Changing a nanobody against a 4Fe-4S binding protein

The target is a 4Fe-4S binding protein from Eubacteriales: MVKSKAPNLRRLFVTAVKKRRKAVVEESACVACGCCVKVCRPGAIEVVRGTTARVNPQRCVGCGLCARECPASVITLQEVAP

The starting binder is a nanobody, numbered sequentially along its chain: EVQLVESGGGLVQAGGSLRLSCAASGFTSDYLLMTWYRQAPGKEREWVAAILSDGNAYYADSVKGRFTISRDNSKNTVYLQMNSLKPEDTAVYYCNVLSADSHGRIGSYWGQGTQVTVSS

Predicted complex (target, then binder):
Amino acid sequence: MVKSKAPNLRRLFVTAVKKRRKAVVEESACVACGCCVKVCRPGAIEVVRGTTARVNPQRCVGCGLCARECPASVITLQEVAP
Amino acid sequence: EVQLVESGGGLVQAGGSLRLSCAASGFTSDYLLMTWYRQAPGKEREWVAAILSDGNAYYADSVKGRFTISRDNSKNTVYLQMNSLKPEDTAVYYCNVLSADSHGRIGSYWGQGTQVTVSS
């Protein structure tokens, strides 16, 4: 029987992409609403002094939830050196 | 505008070789998963081979040792070298690309397919 099962290629791809990216806030445009803090499971984002959100890159896992949730659209995922 | 163009299909005798190409354009990400699938008439589409932008390659058991996937990052093109072809390899071969945008959304894109026919 000639059958092949796809390996979990989507999962491999997503894992590899996440490792290469960190969330970055455009701080000058951020309105400190806190939506990003609510969705960040690793606790990588905080609102600093009520003025802007800021990402701890050591805790960020590159998932992109904060970028998708930000109502001001000031967060993007940017590639980091390995 | 994202485009995927497959080429290199044709008619070949059993035991012969073909090289498929998939040229990708319009992607904003440097990191892609490029995959070959195939579909024979009356059958489900099946996975054949995949390659990540870092060069890691994966193969279905039915093609291991006969097919080689490779990529040319300078041309944003993936190749499938098909050796020792069998009539069972007859199918339309499709290129698929997964990419991620700046918000972490995953996109899946398909080419139009190229026919490979292996006669005995």
């Amino acid at each position: 029987m000639v059958k092949s099962k796809a390996p979990n290629l989507r999962r491999l791809f997503v894992t590899a992409v996440k490792k290469r990216r960190k969330a970055v806030v455009e701080e000058s445009a951020c309105v400190a609403c806190g939506c990003c803090v609510k969705v960040c499971r690793p606790g990588a984002i905080e609102v600093v002094r009520g003025t802007t959100a800021r990402v701890n890159p050591q805790r960020c896992v590159g998932c992109g939830l904060c970028a998708r949730e930000c109502p001001a659209s000031v967060i993007t995922l940017q590639e980091v050196a390995p | 505008e994202v485009q995927l163009v497959e080429s290199g299909g044709g008619l070949v005798q059993a035991g012969g070789s073909l090289r498929l190409s998939c040229a990708a354009s319009g992607f904003t990400s440097d990191y892609l998963l490029m995959t070959w699938y195939r579909q024979a008439p009356g059958k489900e589409r099946e996975w054949v081979a995949a390659i990540l932008s870092d060069g890691n390659a994966y193969y279905a058991d039915s093609v291991k040792g006969r097919f080689t996937i490779s990529r040319d990052n300078s041309k944003n093109t993936v190749y499938l070298q098909m050796n020792s072809l069998k009539p069972e390899d007859t199918a339309v071969y499709y290129c698929n690309v997964l990419s991620a945008d700046s918000h972490g959304r995953i996109g899946s894109y398909w080419g139009q397919g190229t026919q490979v026919t292996v006669s005995s």

Every structure and every effect on binding described here is a computer prediction, not a measurement.

Step 1. Is L33R/T35I predicted to weaken binding? Result: Yes, greatly, and the starting design remains the reference. In CDR1, the binder's L33 rests against L9 and F13 on a target helix, while its T35 just grazes L9. The variant cannot be placed on the target with confidence. A charged arginine probably suits this greasy patch poorly, though the two changes are not tested separately.

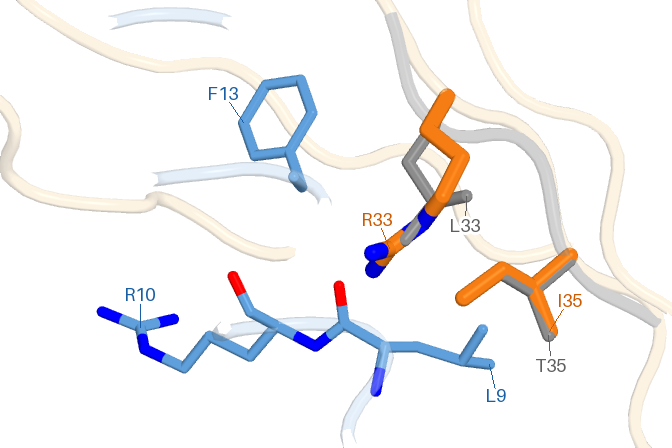
L33R/T35I near target L9, R10 and F13, with old side chains gray, new ones orange and target residues blue. Throughout, dashed lines are the polar contacts of just the one model drawn; the description keeps to bonds found in a majority of the models.

Step 2. Does L52I/L98E/R105I compromise predicted binding relative to the reference? Result: Yes, it does, and the changes are dropped. In CDR2, I52 keeps leucine's contact with target F13. In CDR3, L98 lay against target R10 and F13, whereas E98 forms salt bridges with K5 and R10. Binder position 105 moves from target R68 to R10 and F13. The binder sits differently and its L33 loses target L9, so the new charge pairs may not repay the lost nonpolar contact.

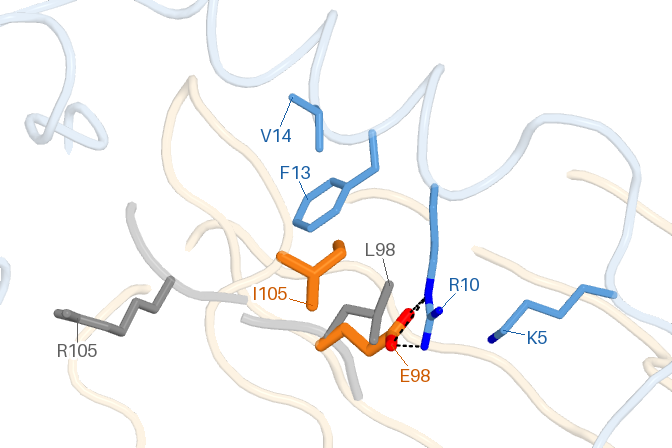
L98E and R105I with target K5, R10, F13 and V14.

Step 3. Does S102P/I106R leave the binder's predicted binding better or worse than the reference's? Result: Much worse, with no reliable placement, so the reference stands. In CDR3, S102 touched target T76 and made a backbone hydrogen bond with L77, while I106 lay against target R10, F13 and V14. Proline lacks a backbone NH and restricts the loop, and arginine brings positive charge toward R10. Either could be responsible.

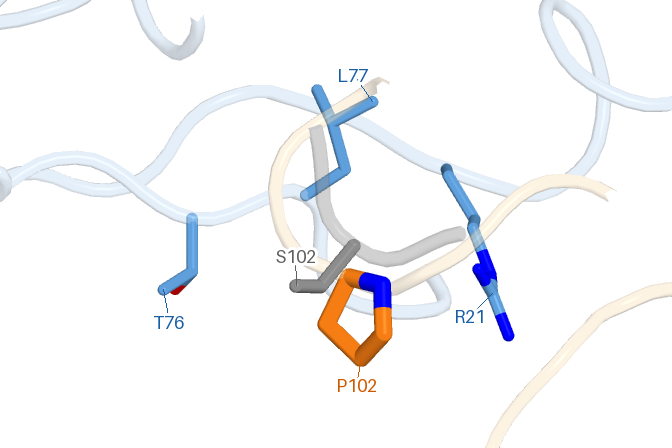
S102P with target R21, T76 and L77.

Step 4. Is D30K expected to help or harm binding? Result: It helps, and this variant becomes the reference. The binder's D30, in CDR1, placed a negative charge near the target's acidic E79. K30 only brushes E79, so the gain probably comes from relieving repulsion more than from forming a new bond.

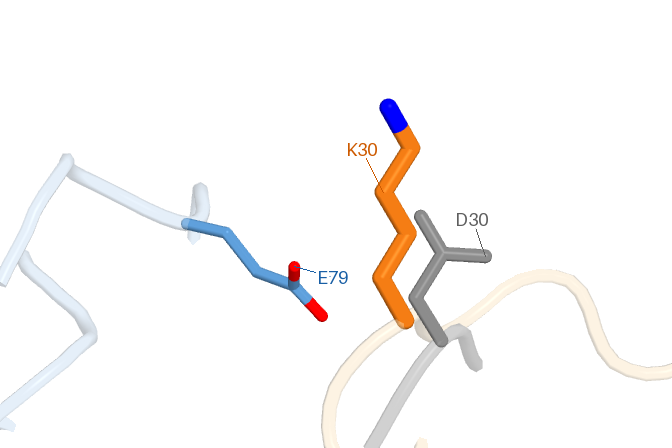
D30K beside target E79.

Step 5. Does A100Y weaken binding in the model? Result: Yes, severely, and it is not kept. The binder's A100, in CDR3, touched target F13 and hydrogen-bonded to R21 through its backbone. Y100 reaches F13, V17 and R21 but loses that bond. Binder Y31 gives up target F13 and A16, and framework W47 loses target L9. In this setting the large ring seems to displace its neighbour without enough in return.

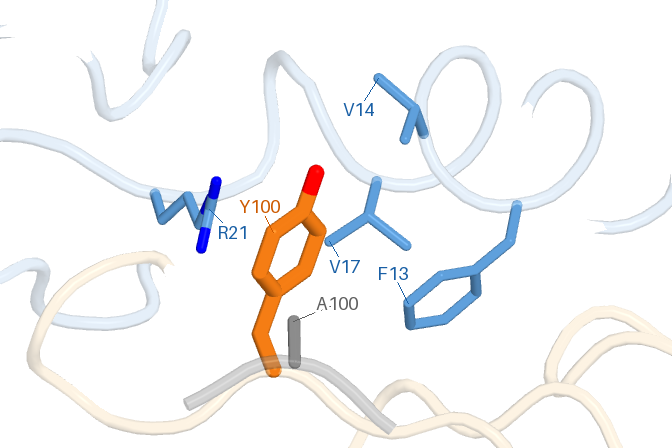
A100Y with target F13, V14, V17 and R21.

Step 6. Is L98Q predicted to compromise binding relative to the reference? Result: Yes, badly, and leucine stays. The binder's L98 sat against target R10 and F13, and with glutamine no dependable complex emerges. The two side chains are similar in size, which suggests that this spot needs leucine's nonpolar character or branched shape.

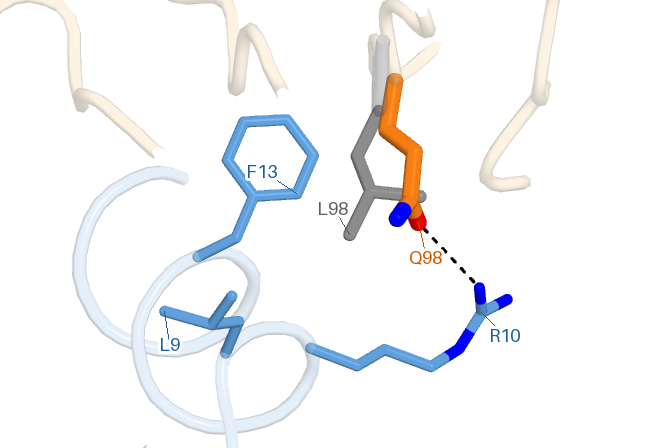
L98Q with target L9, R10 and F13.

Step 7. With A100Y/G107R, is modelled binding better or worse than the reference's? Result: Far worse, and both changes are discarded. Binder Y100 again trades the backbone bond to target R21 for ring contacts, and Y31 again leaves target F13 and A16, this time reaching E79 and the backbone of V80. CDR3 position 107 makes no lasting target contact as glycine or arginine, so the outcome largely echoes step 5.

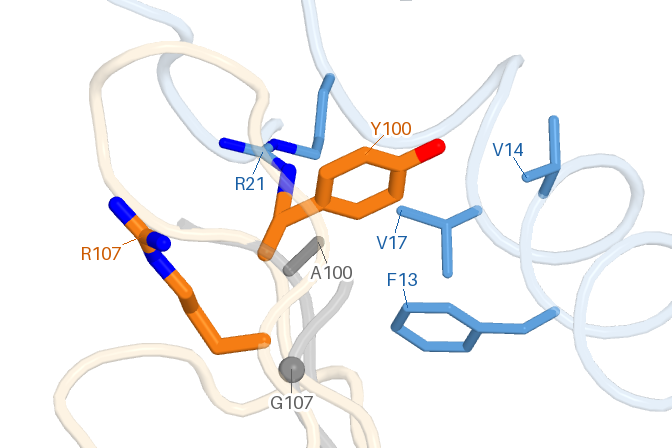
A100Y/G107R with target F13, V14, V17 and R21.

Step 8. Does R105Y help or harm predicted binding? Result: It harms it greatly, so the reference is unchanged. Both side chains at this CDR3 position lie against target R68. With tyrosine, however, the binder loses the backbone hydrogen bonds from A100 to target R21 and from H103 to target R68. The ring may unsettle the surrounding loop.

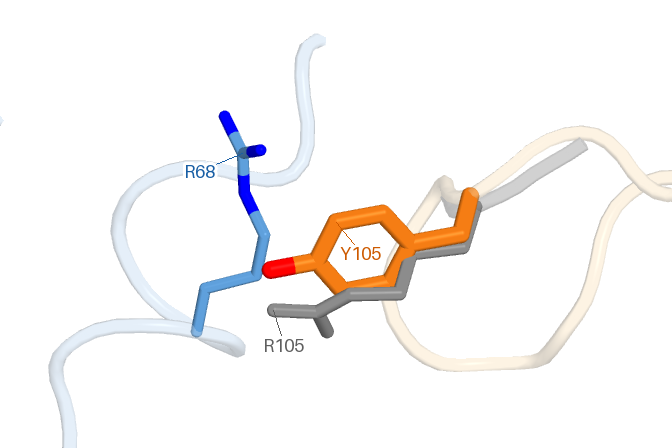
R105Y beside target R68.

Step 9. Is K30S/D54N expected to weaken binding? Result: No, binding looks unaffected, and the reference keeps K30 and D54. Binder S30 hydrogen-bonds to target E79, which lysine only brushed. In CDR2, N54 loses the faint contact that D54 had with target R20. Unless the changes offset each other, this supports the idea that position 30 mainly needs to avoid a negative charge.

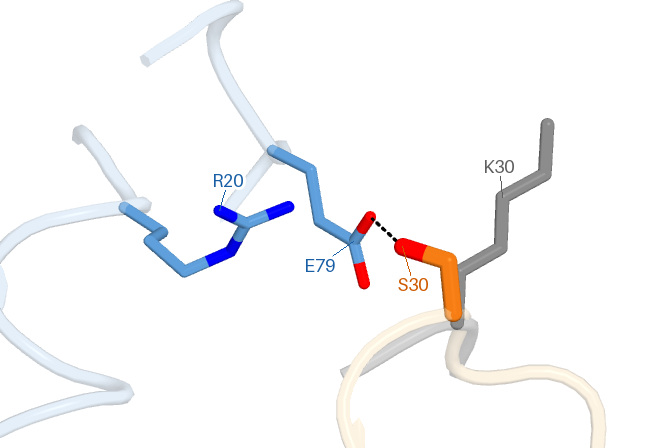
K30S with target R20 and E79.

Step 10. Does S29D/A100Y compromise computed binding relative to the reference? Result: No, it is an improvement and becomes the reference. In CDR1, S29 hydrogen-bonded to target R21 and E79, whereas D29 forms a salt bridge with R21. The binder settles into a new position, with Y100 against target F13, V17 and C63. Binder Y31 still leaves F13 and A16, but now lies along target R21 and hydrogen-bonds to E79, and binder K30 gains a salt bridge with E79. Only S29D separates this variant from step 5, so aspartate appears to support an arrangement that accommodates the tyrosine. S29D is not tested without it.

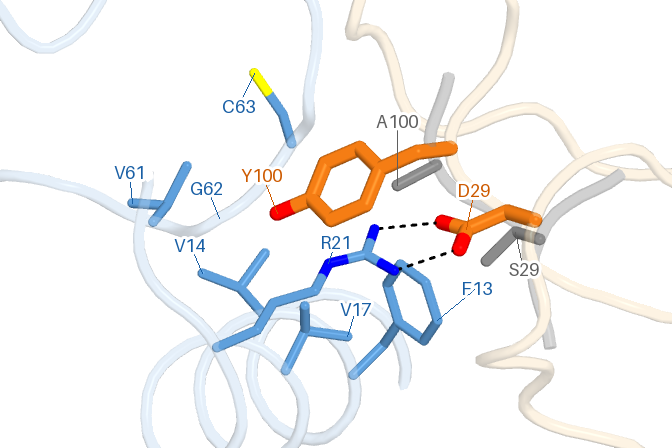
S29D/A100Y with target F13, V14, V17, R21, V61, G62 and C63.

Step 11. Does L98F/S102H leave predicted binding better or worse? Result: Much worse, and the pair is not adopted. Binder F98 touches target L9, R10 and F13, as leucine now does, but H102 lacks the backbone bond that S102 makes to target R68 in this reference. The binder also loses K30's salt bridge to target E79 and I106's backbone bond to target R10. This step alone cannot apportion the blame.

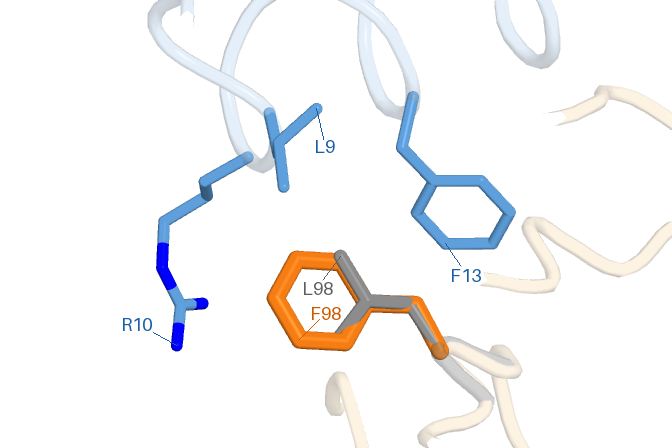
L98F with target L9, R10 and F13.

Step 12. Is L33P/Y58V/I106V predicted to help or harm binding? Result: It harms it substantially, so none of these changes carries forward. Binder P33 keeps target F13 but loses L9, and V58, in CDR2, no longer reaches target L12 as tyrosine did. Binder V106 preserves isoleucine's contacts with target R10 and F13, while the K30 salt bridge disappears. Thinner coverage of the target helix is a plausible cause.

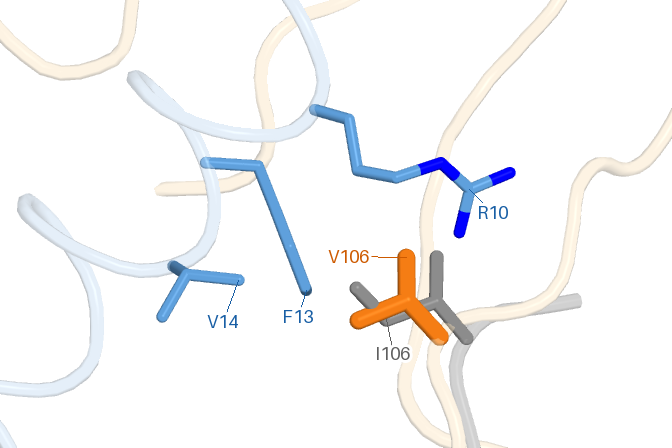
I106V with target R10, F13 and V14.

Step 13. Does L98F by itself weaken modelled binding? Result: Yes, sharply, and L98 is retained. The ring meets the same target residues as leucine, L9, R10 and F13, yet binder Y31 loses its hold on target R21 and E79. Extra bulk may nudge the binder out of register. This change could be enough to explain step 11.

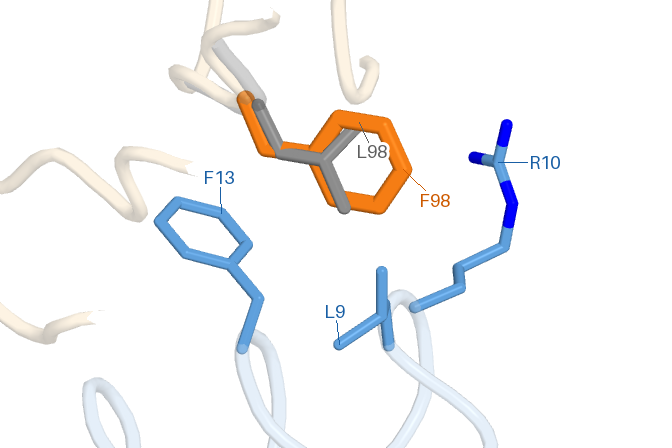
L98F alone, with target L9, R10 and F13.

Step 14. Is N56T/S102H/I106V expected to compromise binding relative to the reference? Result: No, it improves it, and this is the new reference. CDR2 position 56 stays clear of the target. Binder H102 keeps the backbone bond to target R68, and V106 keeps both the backbone bond to target R10 and the contacts with R10 and F13. The contacts do not explain the gain, and no single change can be credited. S102H and I106V are evidently tolerable here, despite steps 11 and 12.

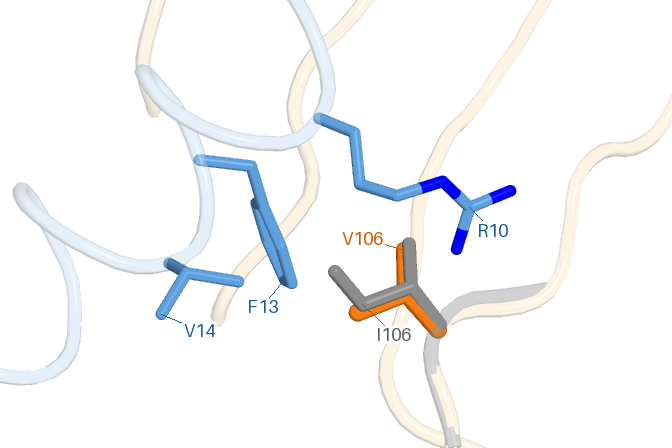
I106V beside target R10, F13 and V14.

Step 15. Is predicted binding better or worse with L98R? Result: Far worse, so the reference holds. Where binder L98 nestled among target L9, R10 and F13, arginine only skims F13. Binder V106 loses its backbone bond to target R10, and W47 loses target K5. A positive side chain is probably unwelcome on a nonpolar patch flanked by basic residues.

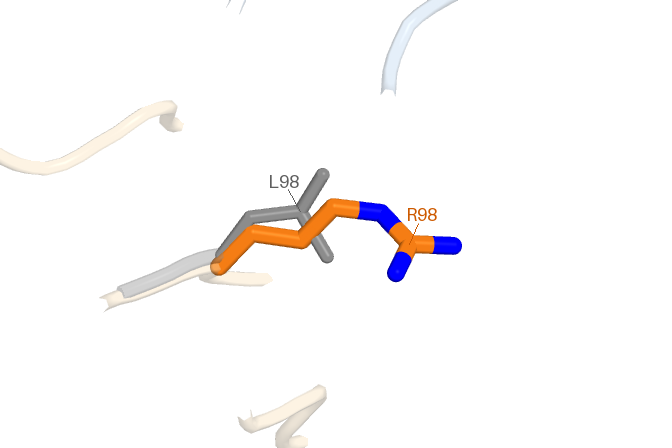
L98R, with no target residue near enough to be drawn.

Step 16. Does D29L/Y59W help or harm computed binding? Result: It harms it severely, yielding no trustworthy complex, and is set aside. Leucine cannot replace the salt bridge between binder D29 and target R21. Binder Y59, in CDR2, had no consistent target contact, so the lost bridge is the likelier cause, although tryptophan could disturb the nanobody itself.

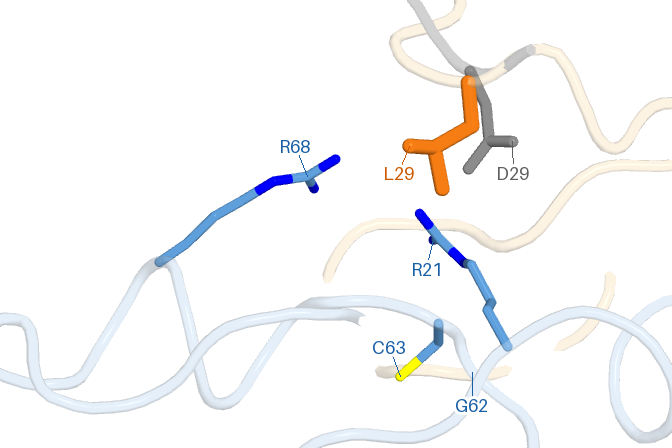
D29L with target R21, G62, C63 and R68.

Step 17. Is A50L/Y58H/S99I predicted to weaken binding? Result: Yes, by a wide margin, and the reference stays. In CDR2, A50 just grazed target L9, whereas L50 meets P7 and L12. Binder H58 keeps only a trace of tyrosine's contact with target L12, and L52 moves from target A16 to L12. In CDR3, I99 loses serine's light touch on target F13. The rearrangement around L12 may be costly, but no change is isolated.

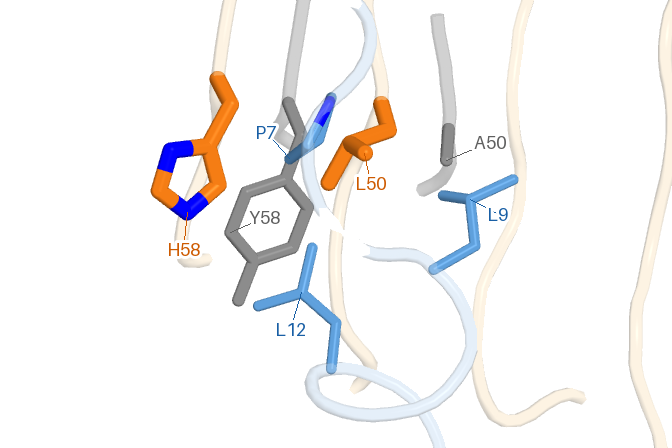
A50L and Y58H with target P7, L9 and L12.

Step 18. Does D29K/D54Y/Y100F compromise predicted binding relative to the reference? Result: Yes, heavily, and it is not kept. Binder K29 gives up the salt bridge with target R21 and lies against E79. Binder Y54 reaches target P82, and F100 keeps target F13 and V17 but swaps C63 for V14. The binder moves, losing K30's salt bridge and Y31's hydrogen bond to target E79. Reversing the charge that faces R21 is a likely contributor.

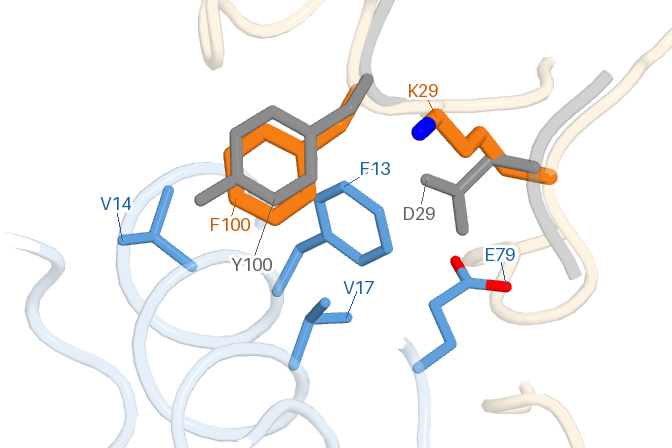
D29K and Y100F with target F13, V14, V17 and E79.

The best design overall comes from step 14 and carries S29D/D30K/N56T/A100Y/S102H/I106V. It has a confidently modelled interface and is predicted to bind far better than the starting design: EVQLVESGGGLVQAGGSLRLSCAASGFTDKYLLMTWYRQAPGKEREWVAAILSDGTAYYADSVKGRFTISRDNSKNTVYLQMNSLKPEDTAVYYCNVLSYDHHGRVGSYWGQGTQVTVSS

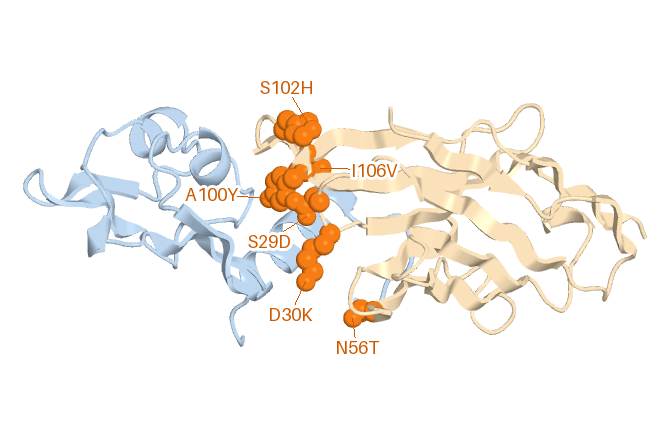
The final complex, with the target pale blue, the binder pale orange and the side chains that differ from the start shown as orange spheres.

For this target, the predictions favor close-fitting nonpolar side chains along the helix that bears L9, L12, F13 and V17. On the binder, that means leucine at 33 and 98, tyrosine at 58, and valine or isoleucine at 106, with W47 covering target K5 to P7. Binder position 98 looks especially demanding, since every variant with an acidic, polar, basic or aromatic replacement fares worse.

Beside that patch, the predictions favor matched charges: binder D29 facing target R21, and K30 facing target E79, with Y31 touching both. Tyrosine at binder position 100 is favored only in the company of D29. They also favor a CDR3 that keeps its backbone hydrogen bonds to target R10, R41 and R68. What to avoid, by these models, is an acid at binder position 30, loss of the acid at 29, tyrosine at 105, and charge or extra bulk at 98.